# Mutating a nanobody against a YHS domain-containing protein

The target was a YHS domain-containing protein from a Leptospiraceae bacterium.

Target sequence: MRTILFTILLLSLSSAIGAREIYVKDGLGNSGYDVVSYFTDGKAIRGNPFYESKYLGVTWRFSSEANKKLFDANPEKYMPQYGGYCAWAVAEKDELYPTDPKAFAIKNGKLYLNYDEDVQSDWLEDAERFIQKADKNWKHHQ

Starting nanobody, numbered sequentially rather than by an antibody scheme: QVQLQESGGGLVQAGGSLRLSCAASGSNSIFKIMGWYRQAPGKQREFVAISFEDGTRYAGSVKGRFTISRDNAKNTVYLQMNSLEPEDTAVYYCNVFRKTRDYWGQGTQVTVSA

Predicted complex (target, then binder):
């Protein structure tokens, strides 16, 4: 009983410390665009180097000190789904593609990004199905 | 219509090298996403390497041994395969991804003998 419990605990600890895939371009999360502004302004806004935070080993930039403070208080609220990789590609290919910060949508309070606006257009036509598929497939990349 | 022509496959001993090439044609558009996949007998096709405009990704099994590169003027993608192992034996397929569609070449056989 003690040995089985210790083994289970080790497996749980290993799962809890597994690396999380996050899209980085030029050393920056979300290509240096402000992940908070999608929620507050409904816009893709380029971050400013004066407003940065480090989260999960990745540097994130914000367009304002206010947005940096919002992120720091609750980073998981503003983190893009699938680490900021293309939602369509995770769904339909089970692969990690880069994203365009302007090709975004918020669905049920969650941020989704796509490779470009053409992919975004296709994704929006069936977003719920793509989200369900990508949520399942994303487990392969954790 | 996108057309893909692979070349460079063949028979090689373990530890050897091969370089695959794939020329893409048939569109006035720039091909931004080009890659390589492979399929061994009785297995599903698997990802090998992909080149985006400003980055690359590799399957874990080939990282450090394979290098993808491209010549945008020729719309050509390359796969330099070093330190080949028998487990690398497969048909290698060139891929272009464009407007949510995958385009595939006919494939080139790579055989790595022990």
């Amino acid at each position: 009983m003690r040995t089985i419990l210790f083994t289970i605990l080790l497996l749980s600890l290993s799962s809890a410390i597994g690396a999380r895939e996050i899209y980085v371009k030029d050393g920056l999360g979300n290509s240096g665009y402000d992940v908070v502004s999608y929620f507050t302004d409904g816009k893709a806004i380029r971050g400013n180097p004066f407003y940065e935070s480090k989260y999960l080993g990745v540097t994130w930039r914000f367009s304002s000190e206010a947005n940096k403070k919002l992120f720091d208080a609750n980073p998981e609220k503003y983190m893009p789904q699938y680490g900021g990789y293309c939602a369509w590609a995770v769904a339909e290919k089970d692969e990690l593609y880069p994203t365009d910060p302007k090709a975004f949508a918020i669905k049920n309070g969650k941020l989704y990004l796509n490779y470009d606006e053409d992919v975004q257009s296709d994704w929006l036509e069936d977003a719920e199905r793509f989200i369900q598929k990508a949520d399942k497939n994303w487990k392969h990349h954790q | 219509q996108v057309q893909l022509q692979e070349s460079g496959g063949g028979l090689v001993q373990a530890g050897g090298s091969l370089r695959l090439s794939c020329a893409a044609s048939g569109s006035n558009s720039i091909f931004k996403i080009m890659g390589w996949y492979r399929q061994a007998p009785g297995k599903q096709r698997e990802f090998v390497a992909i080149s985006f405009e400003d980055g690359t990704r590799y399957a874990g099994s080939v990282k450090g041994r394979f290098t993808i590169s491209r010549d945008n003027a020729k719309n050509t993608v390359y796969l330099q395969m070093n330190s080949l192992e028998p487990e690398d034996t497969a048909v290698y397929y060139c891929n272009v991804f464009r407007k949510t569609r995958d385009y595939w070449g006919q494939g080139t056989q790579v055989t790595v003998s022990a």

All structures and binding outcomes described here were computed predictions, not measurements.

## F52V

Replacing F52 in the nanobody's CDR2 with valine had a large negative predicted effect. In the parent, here the starting design, the phenyl ring lay against target Y97 and P98. The mutant could not be placed reliably on the target, perhaps because valine was too short to cover that pair.

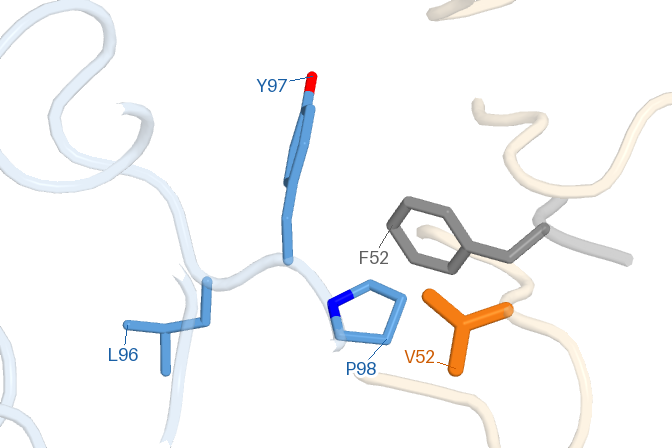
F52V near target L96, Y97 and P98, with the old side chain in gray, the new one in orange and target residues in blue. These views use one predicted model apiece and draw its polar contacts as dashes; the discussion ignores those that don't recur across predictions.

## F52M

The F52M mutant ranked far worse than the parent. Methionine retained much of the hydrophobic bulk that had met target Y97 and P98, yet no dependable binding mode emerged. This suggested that the flat, rigid shape of the ring mattered too.

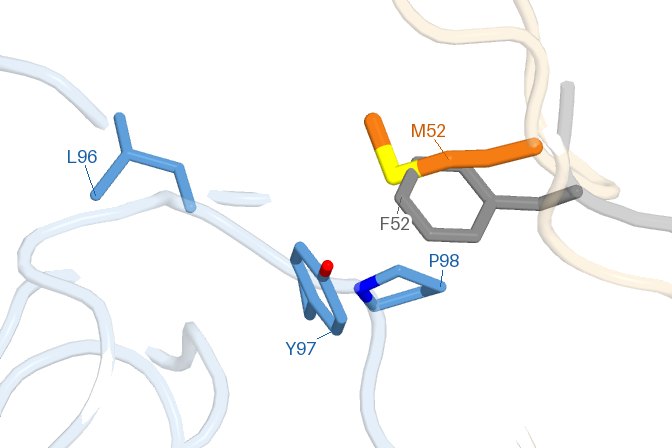
F52M beside target L96, Y97 and P98.

## R57K

The calculation disfavored R57K in CDR2. Arginine had hydrogen-bonded to target Y85 and rested against L96, whereas lysine bonded to the L96 backbone. Elsewhere, nanobody K32 gained a salt bridge to target D116, but nanobody Y37 and F97 lost their packing against target E95 and K93, respectively. Keeping the charge was apparently not enough.

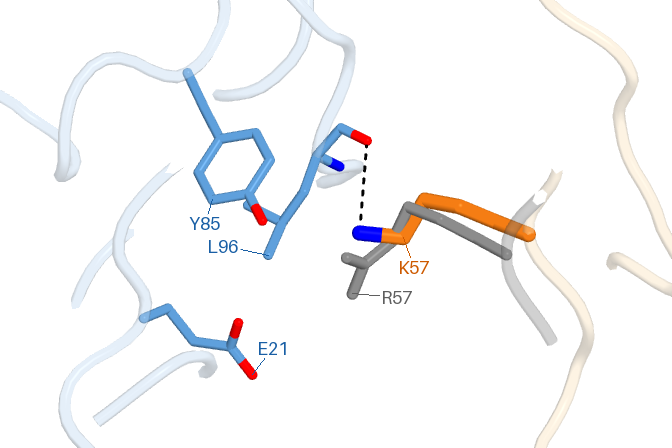
R57K with target E21, Y85 and L96.

## K32W

Predicted binding was weaker with K32W in CDR1. Both lysine and tryptophan only grazed target Y115, so the large ring added no real packing. The contacts did not explain the decline.

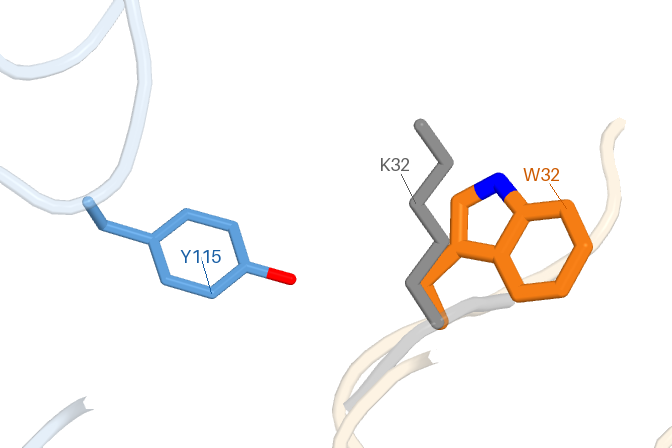
K32W next to target Y115.

## I33L

The CDR1 mutation I33L made the nanobody less likely to bind, by the model. Isoleucine had sat against target Y97 and Y115, and leucine reached P98 as well, while nanobody D54 added packing against target K25. However, nanobody F52 lost its contact with target Y97, and nanobody R57 its hydrogen bond to target Y85. Moving the side chain's branch point may have cost the neighbors more than it gained.

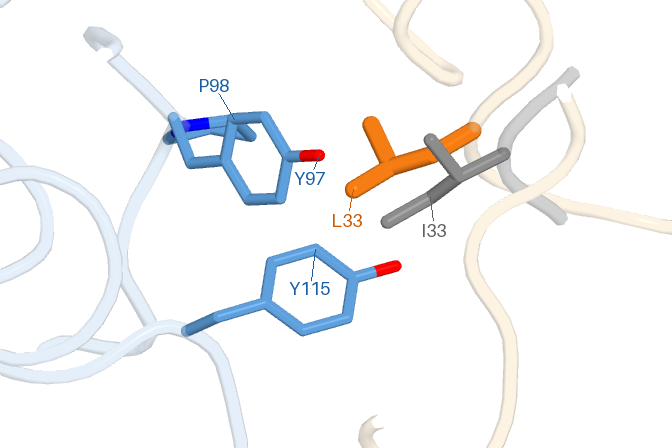
I33L among target Y97, P98 and Y115.

## I33K

I33K was strongly disfavored by the calculation. The parent's isoleucine had offered a nonpolar surface to target Y97 and Y115, and with lysine the model found no convincing complex. A plausible reason was the cost of taking a charged group out of water and setting it against those rings.

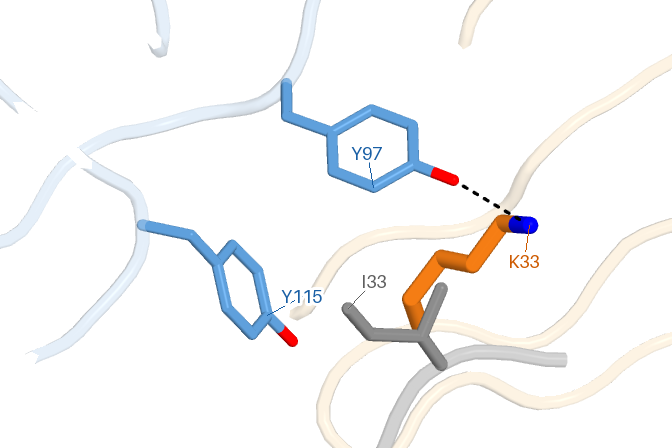
I33K alongside target Y97 and Y115.

## R57W

With R57W, predicted binding became much weaker. Arginine had engaged target Y85 and L96, but the mutant's position was too uncertain for contacts to be assigned. A broad, rigid indole may not have fitted where a slender, flexible side chain had.

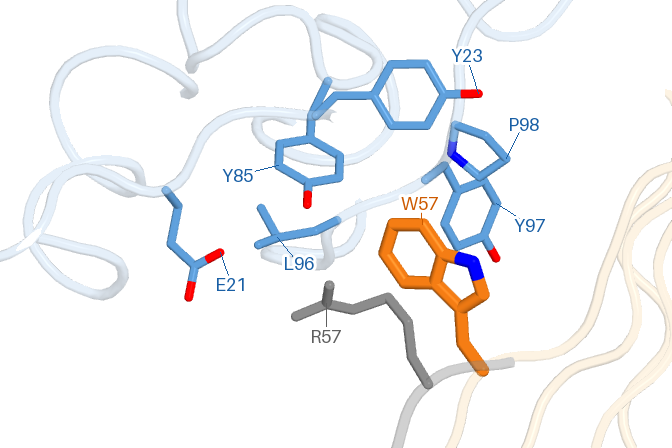
R57W with target E21, Y23, Y85, L96, Y97 and P98.

## K99Y

K99Y, in CDR3, ranked worse than the parent, which was still the starting design. Lysine had made no consistent contact with the target, while tyrosine leaned against target D118. The new contact may have been outweighed by the removal of a positive charge near an acidic residue.

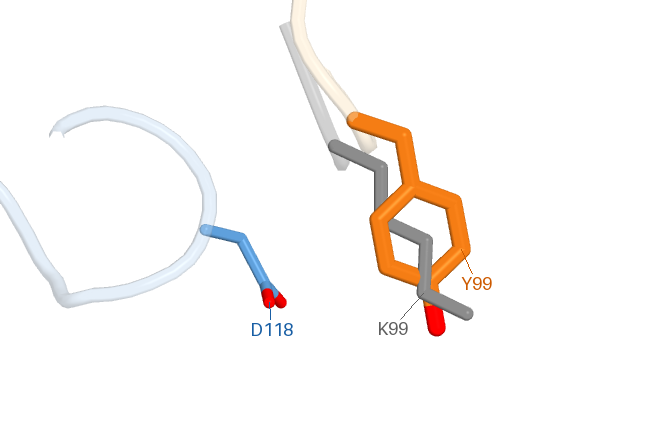
K99Y near target D118.

## F52L

By the model, the F52L mutant was far less likely to bind. No trustworthy arrangement replaced the one in which phenylalanine covered target Y97 and P98. Aromatic faces tend to pair well with tyrosine and proline rings, and leucine, like valine and methionine, had no such face to offer.

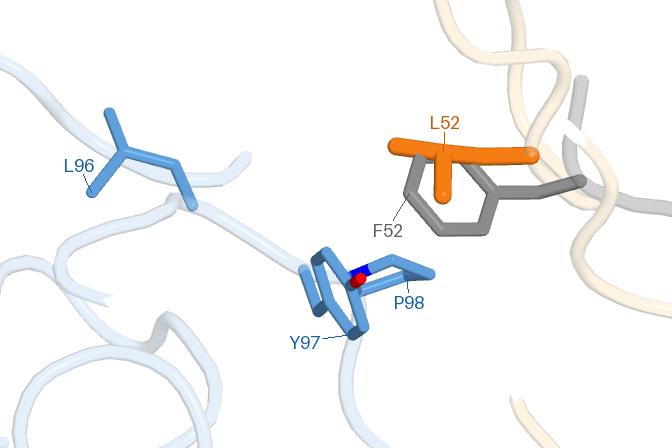
F52L shown with target L96, Y97 and P98.

## D102E

The predicted effect of D102E in CDR3 was positive, and this mutant became the parent. Aspartate had formed a salt bridge with target K93. Glutamate kept the bridge and also packed against the lysine, probably helped by the reach of its extra methylene group.

Contacts shifted in other places too. Nanobody K32 and F52 both settled against target Y115, and K32 formed a salt bridge with target D116. Meanwhile, nanobody R57 lost its hydrogen bond to target Y85, and nanobody F97 its packing with target Y97. The benefit could therefore have come from the local fit, the wider adjustment or both.

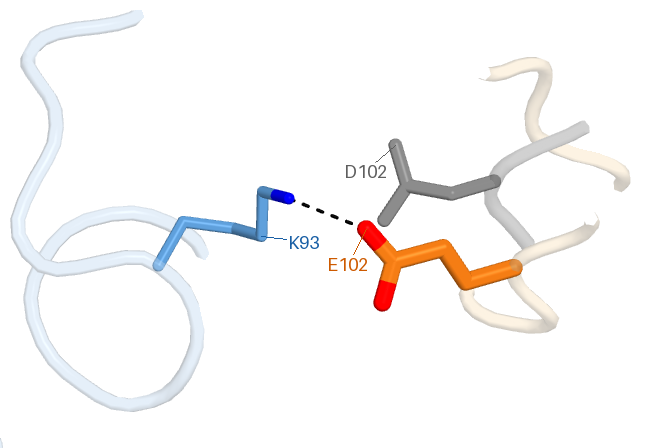
D102E beside target K93.

## F52Y

Made on the D102E parent, F52Y ranked far worse. Tyrosine met target Y97, P98 and Y115 just as phenylalanine had, so the contacts left the result unexplained. One possibility was that the added hydroxyl had too little room or no suitable hydrogen-bond partner.

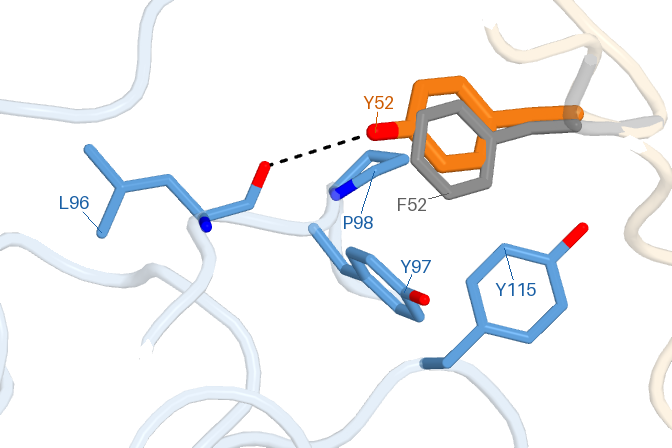
F52Y among target L96, Y97, P98 and Y115.

## T100G

The CDR3 mutation T100G greatly weakened predicted binding. Threonine had nestled against target W88, V119 and D122, all in helices, and hydrogen-bonded to D122. Glycine only brushed D122, and nanobody F97 exchanged its contact with target K93 for one with V119. Threonine likely suited this mixed surface because it offered both a methyl group for packing and a hydroxyl for hydrogen bonding.

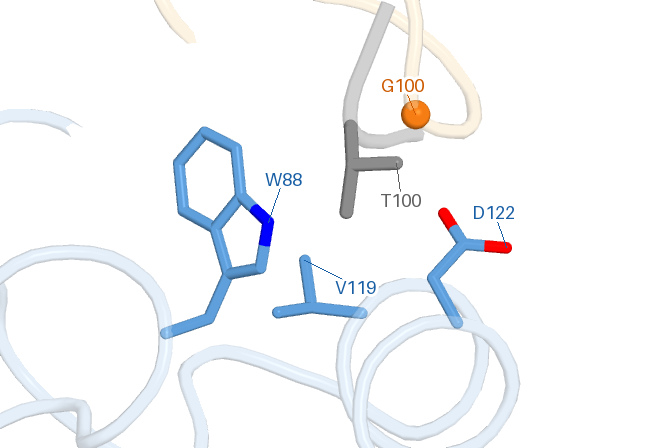
T100G with target W88, V119 and D122.

## E53D

Shortening a CDR2 side chain through E53D had a negative predicted effect. Glutamate had hydrogen-bonded to target Y115 through both its backbone and its side chain, and aspartate kept only the backbone bond. The mutation also ended a close approach to the like charge of target D116, but that relief seemingly did not repay the lost bond.

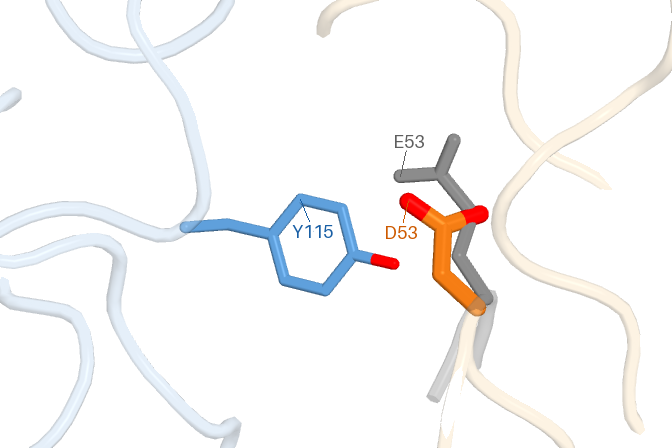
E53D next to target Y115.

## K99R

K99R was favored by the calculation and joined D102E in the parent. In the D102E design, lysine had simply rested against target D118. Arginine lay along both D118 and D122, formed salt bridges with them and hydrogen-bonded to the D118 backbone. Its broad guanidinium group probably suited acids spaced about one helical turn apart, combining the charge that tyrosine lacked with more hydrogen-bonding options than lysine.

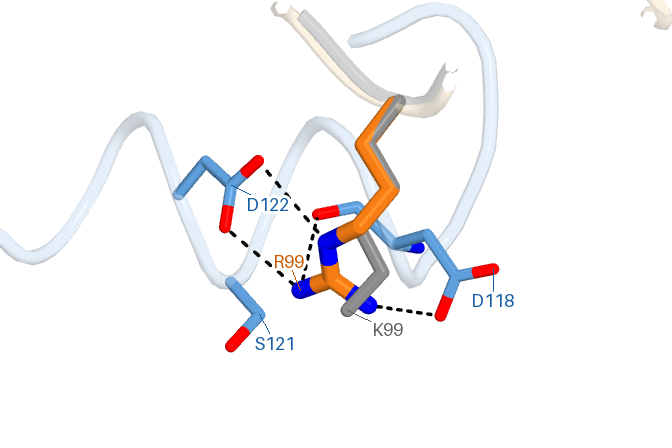
K99R alongside target D118, S121 and D122.

## N28T

Predicted binding was essentially unchanged by N28T in CDR1, and the mutation was not kept. Neither asparagine nor threonine made lasting contact with the target, consistent with a position outside the interface.

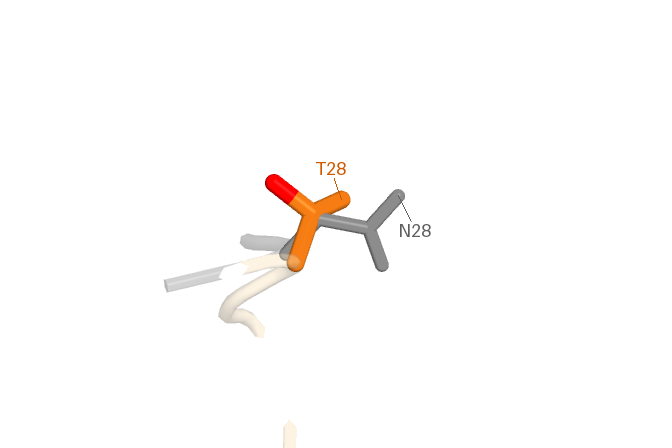
N28T, with no target residue close enough to be drawn.

## R99G

The R99G mutant ranked worse than the parent carrying D102E and K99R. Arginine's salt bridges, hydrogen bond and packing disappeared, leaving glycine in only glancing contact with target D118, V119 and D122. Nanobody T100 gained a backbone hydrogen bond to target D122, which apparently could not compensate.

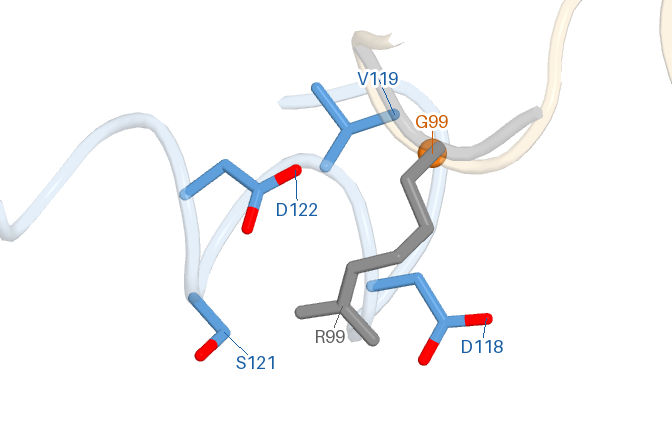
R99G near target D118, V119, S121 and D122.

## F52D

The calculation heavily disfavored F52D, and the parent was retained. Without the ring that had joined target Y97, P98 and Y115, the model settled on no reliable complex. Aspartate presumably both left a gap and put a charge against a largely nonpolar patch.

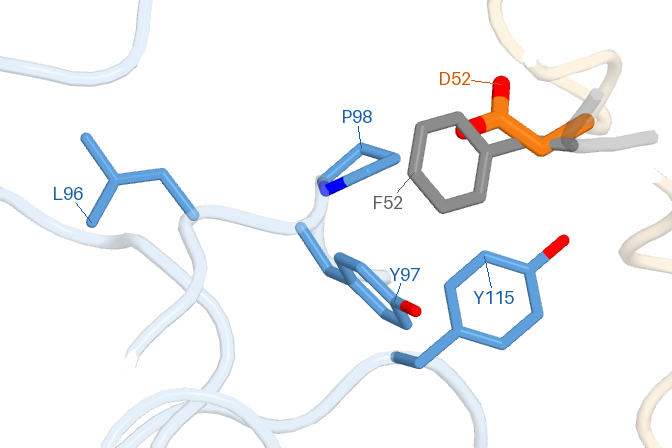
F52D beside target L96, Y97, P98 and Y115.

## The final design: K99R and D102E

The best design overall carried K99R and D102E. It ranked far better than the starting nanobody, and its interface was predicted with confidence.

Final sequence: QVQLQESGGGLVQAGGSLRLSCAASGSNSIFKIMGWYRQAPGKQREFVAISFEDGTRYAGSVKGRFTISRDNAKNTVYLQMNSLEPEDTAVYYCNVFRRTREYWGQGTQVTVSA

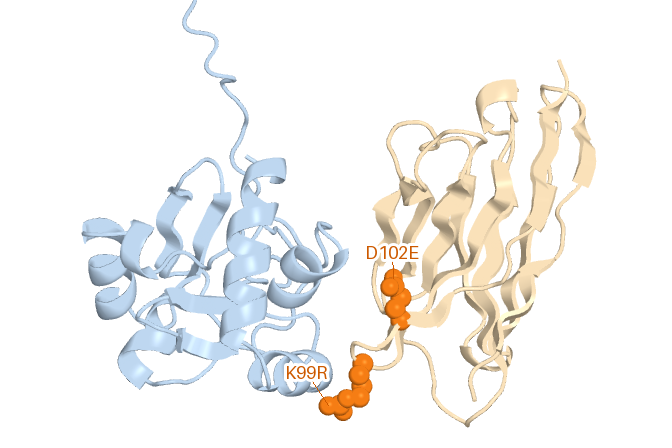
The whole final complex, with the target in pale blue, the nanobody in pale orange and the mutated side chains R99 and E102 as orange spheres.

## What the predictions favored against this target

The predictions favored a closely fitted nonpolar surface over target Y97, P98 and Y115, supplied by nanobody I33, I50 and F52. Position 52 called for phenylalanine, since aliphatic side chains, aspartate and even tyrosine all ranked far worse. At position 33, isoleucine was preferred to leucine and greatly preferred to lysine.

Against the target's helices, the model favored complementary charges with enough reach to pack as well as pair: nanobody R99 for target D118 and D122, and nanobody E102 for target K93. Nanobody T100 provided both packing and a hydrogen bond at target W88, V119 and D122.

Along the target's loops, the preferred nanobody residues were long and charged: K32 near target D116, E53 at target Y115 and R57 at target L96. Nanobody Y37, I50, D54 and F97 also made contacts but were never mutated, so their preferences remained untested.

The changes to avoid, by these predictions, were replacing F52, putting a positive charge at 33, placing tryptophan at 32 or 57, shortening E53 or R57, removing the charge at 99 and stripping the side chain from T100. Chemical similarity alone was a poor guide, because both retained mutations were conservative, and so were several that weakened predicted binding.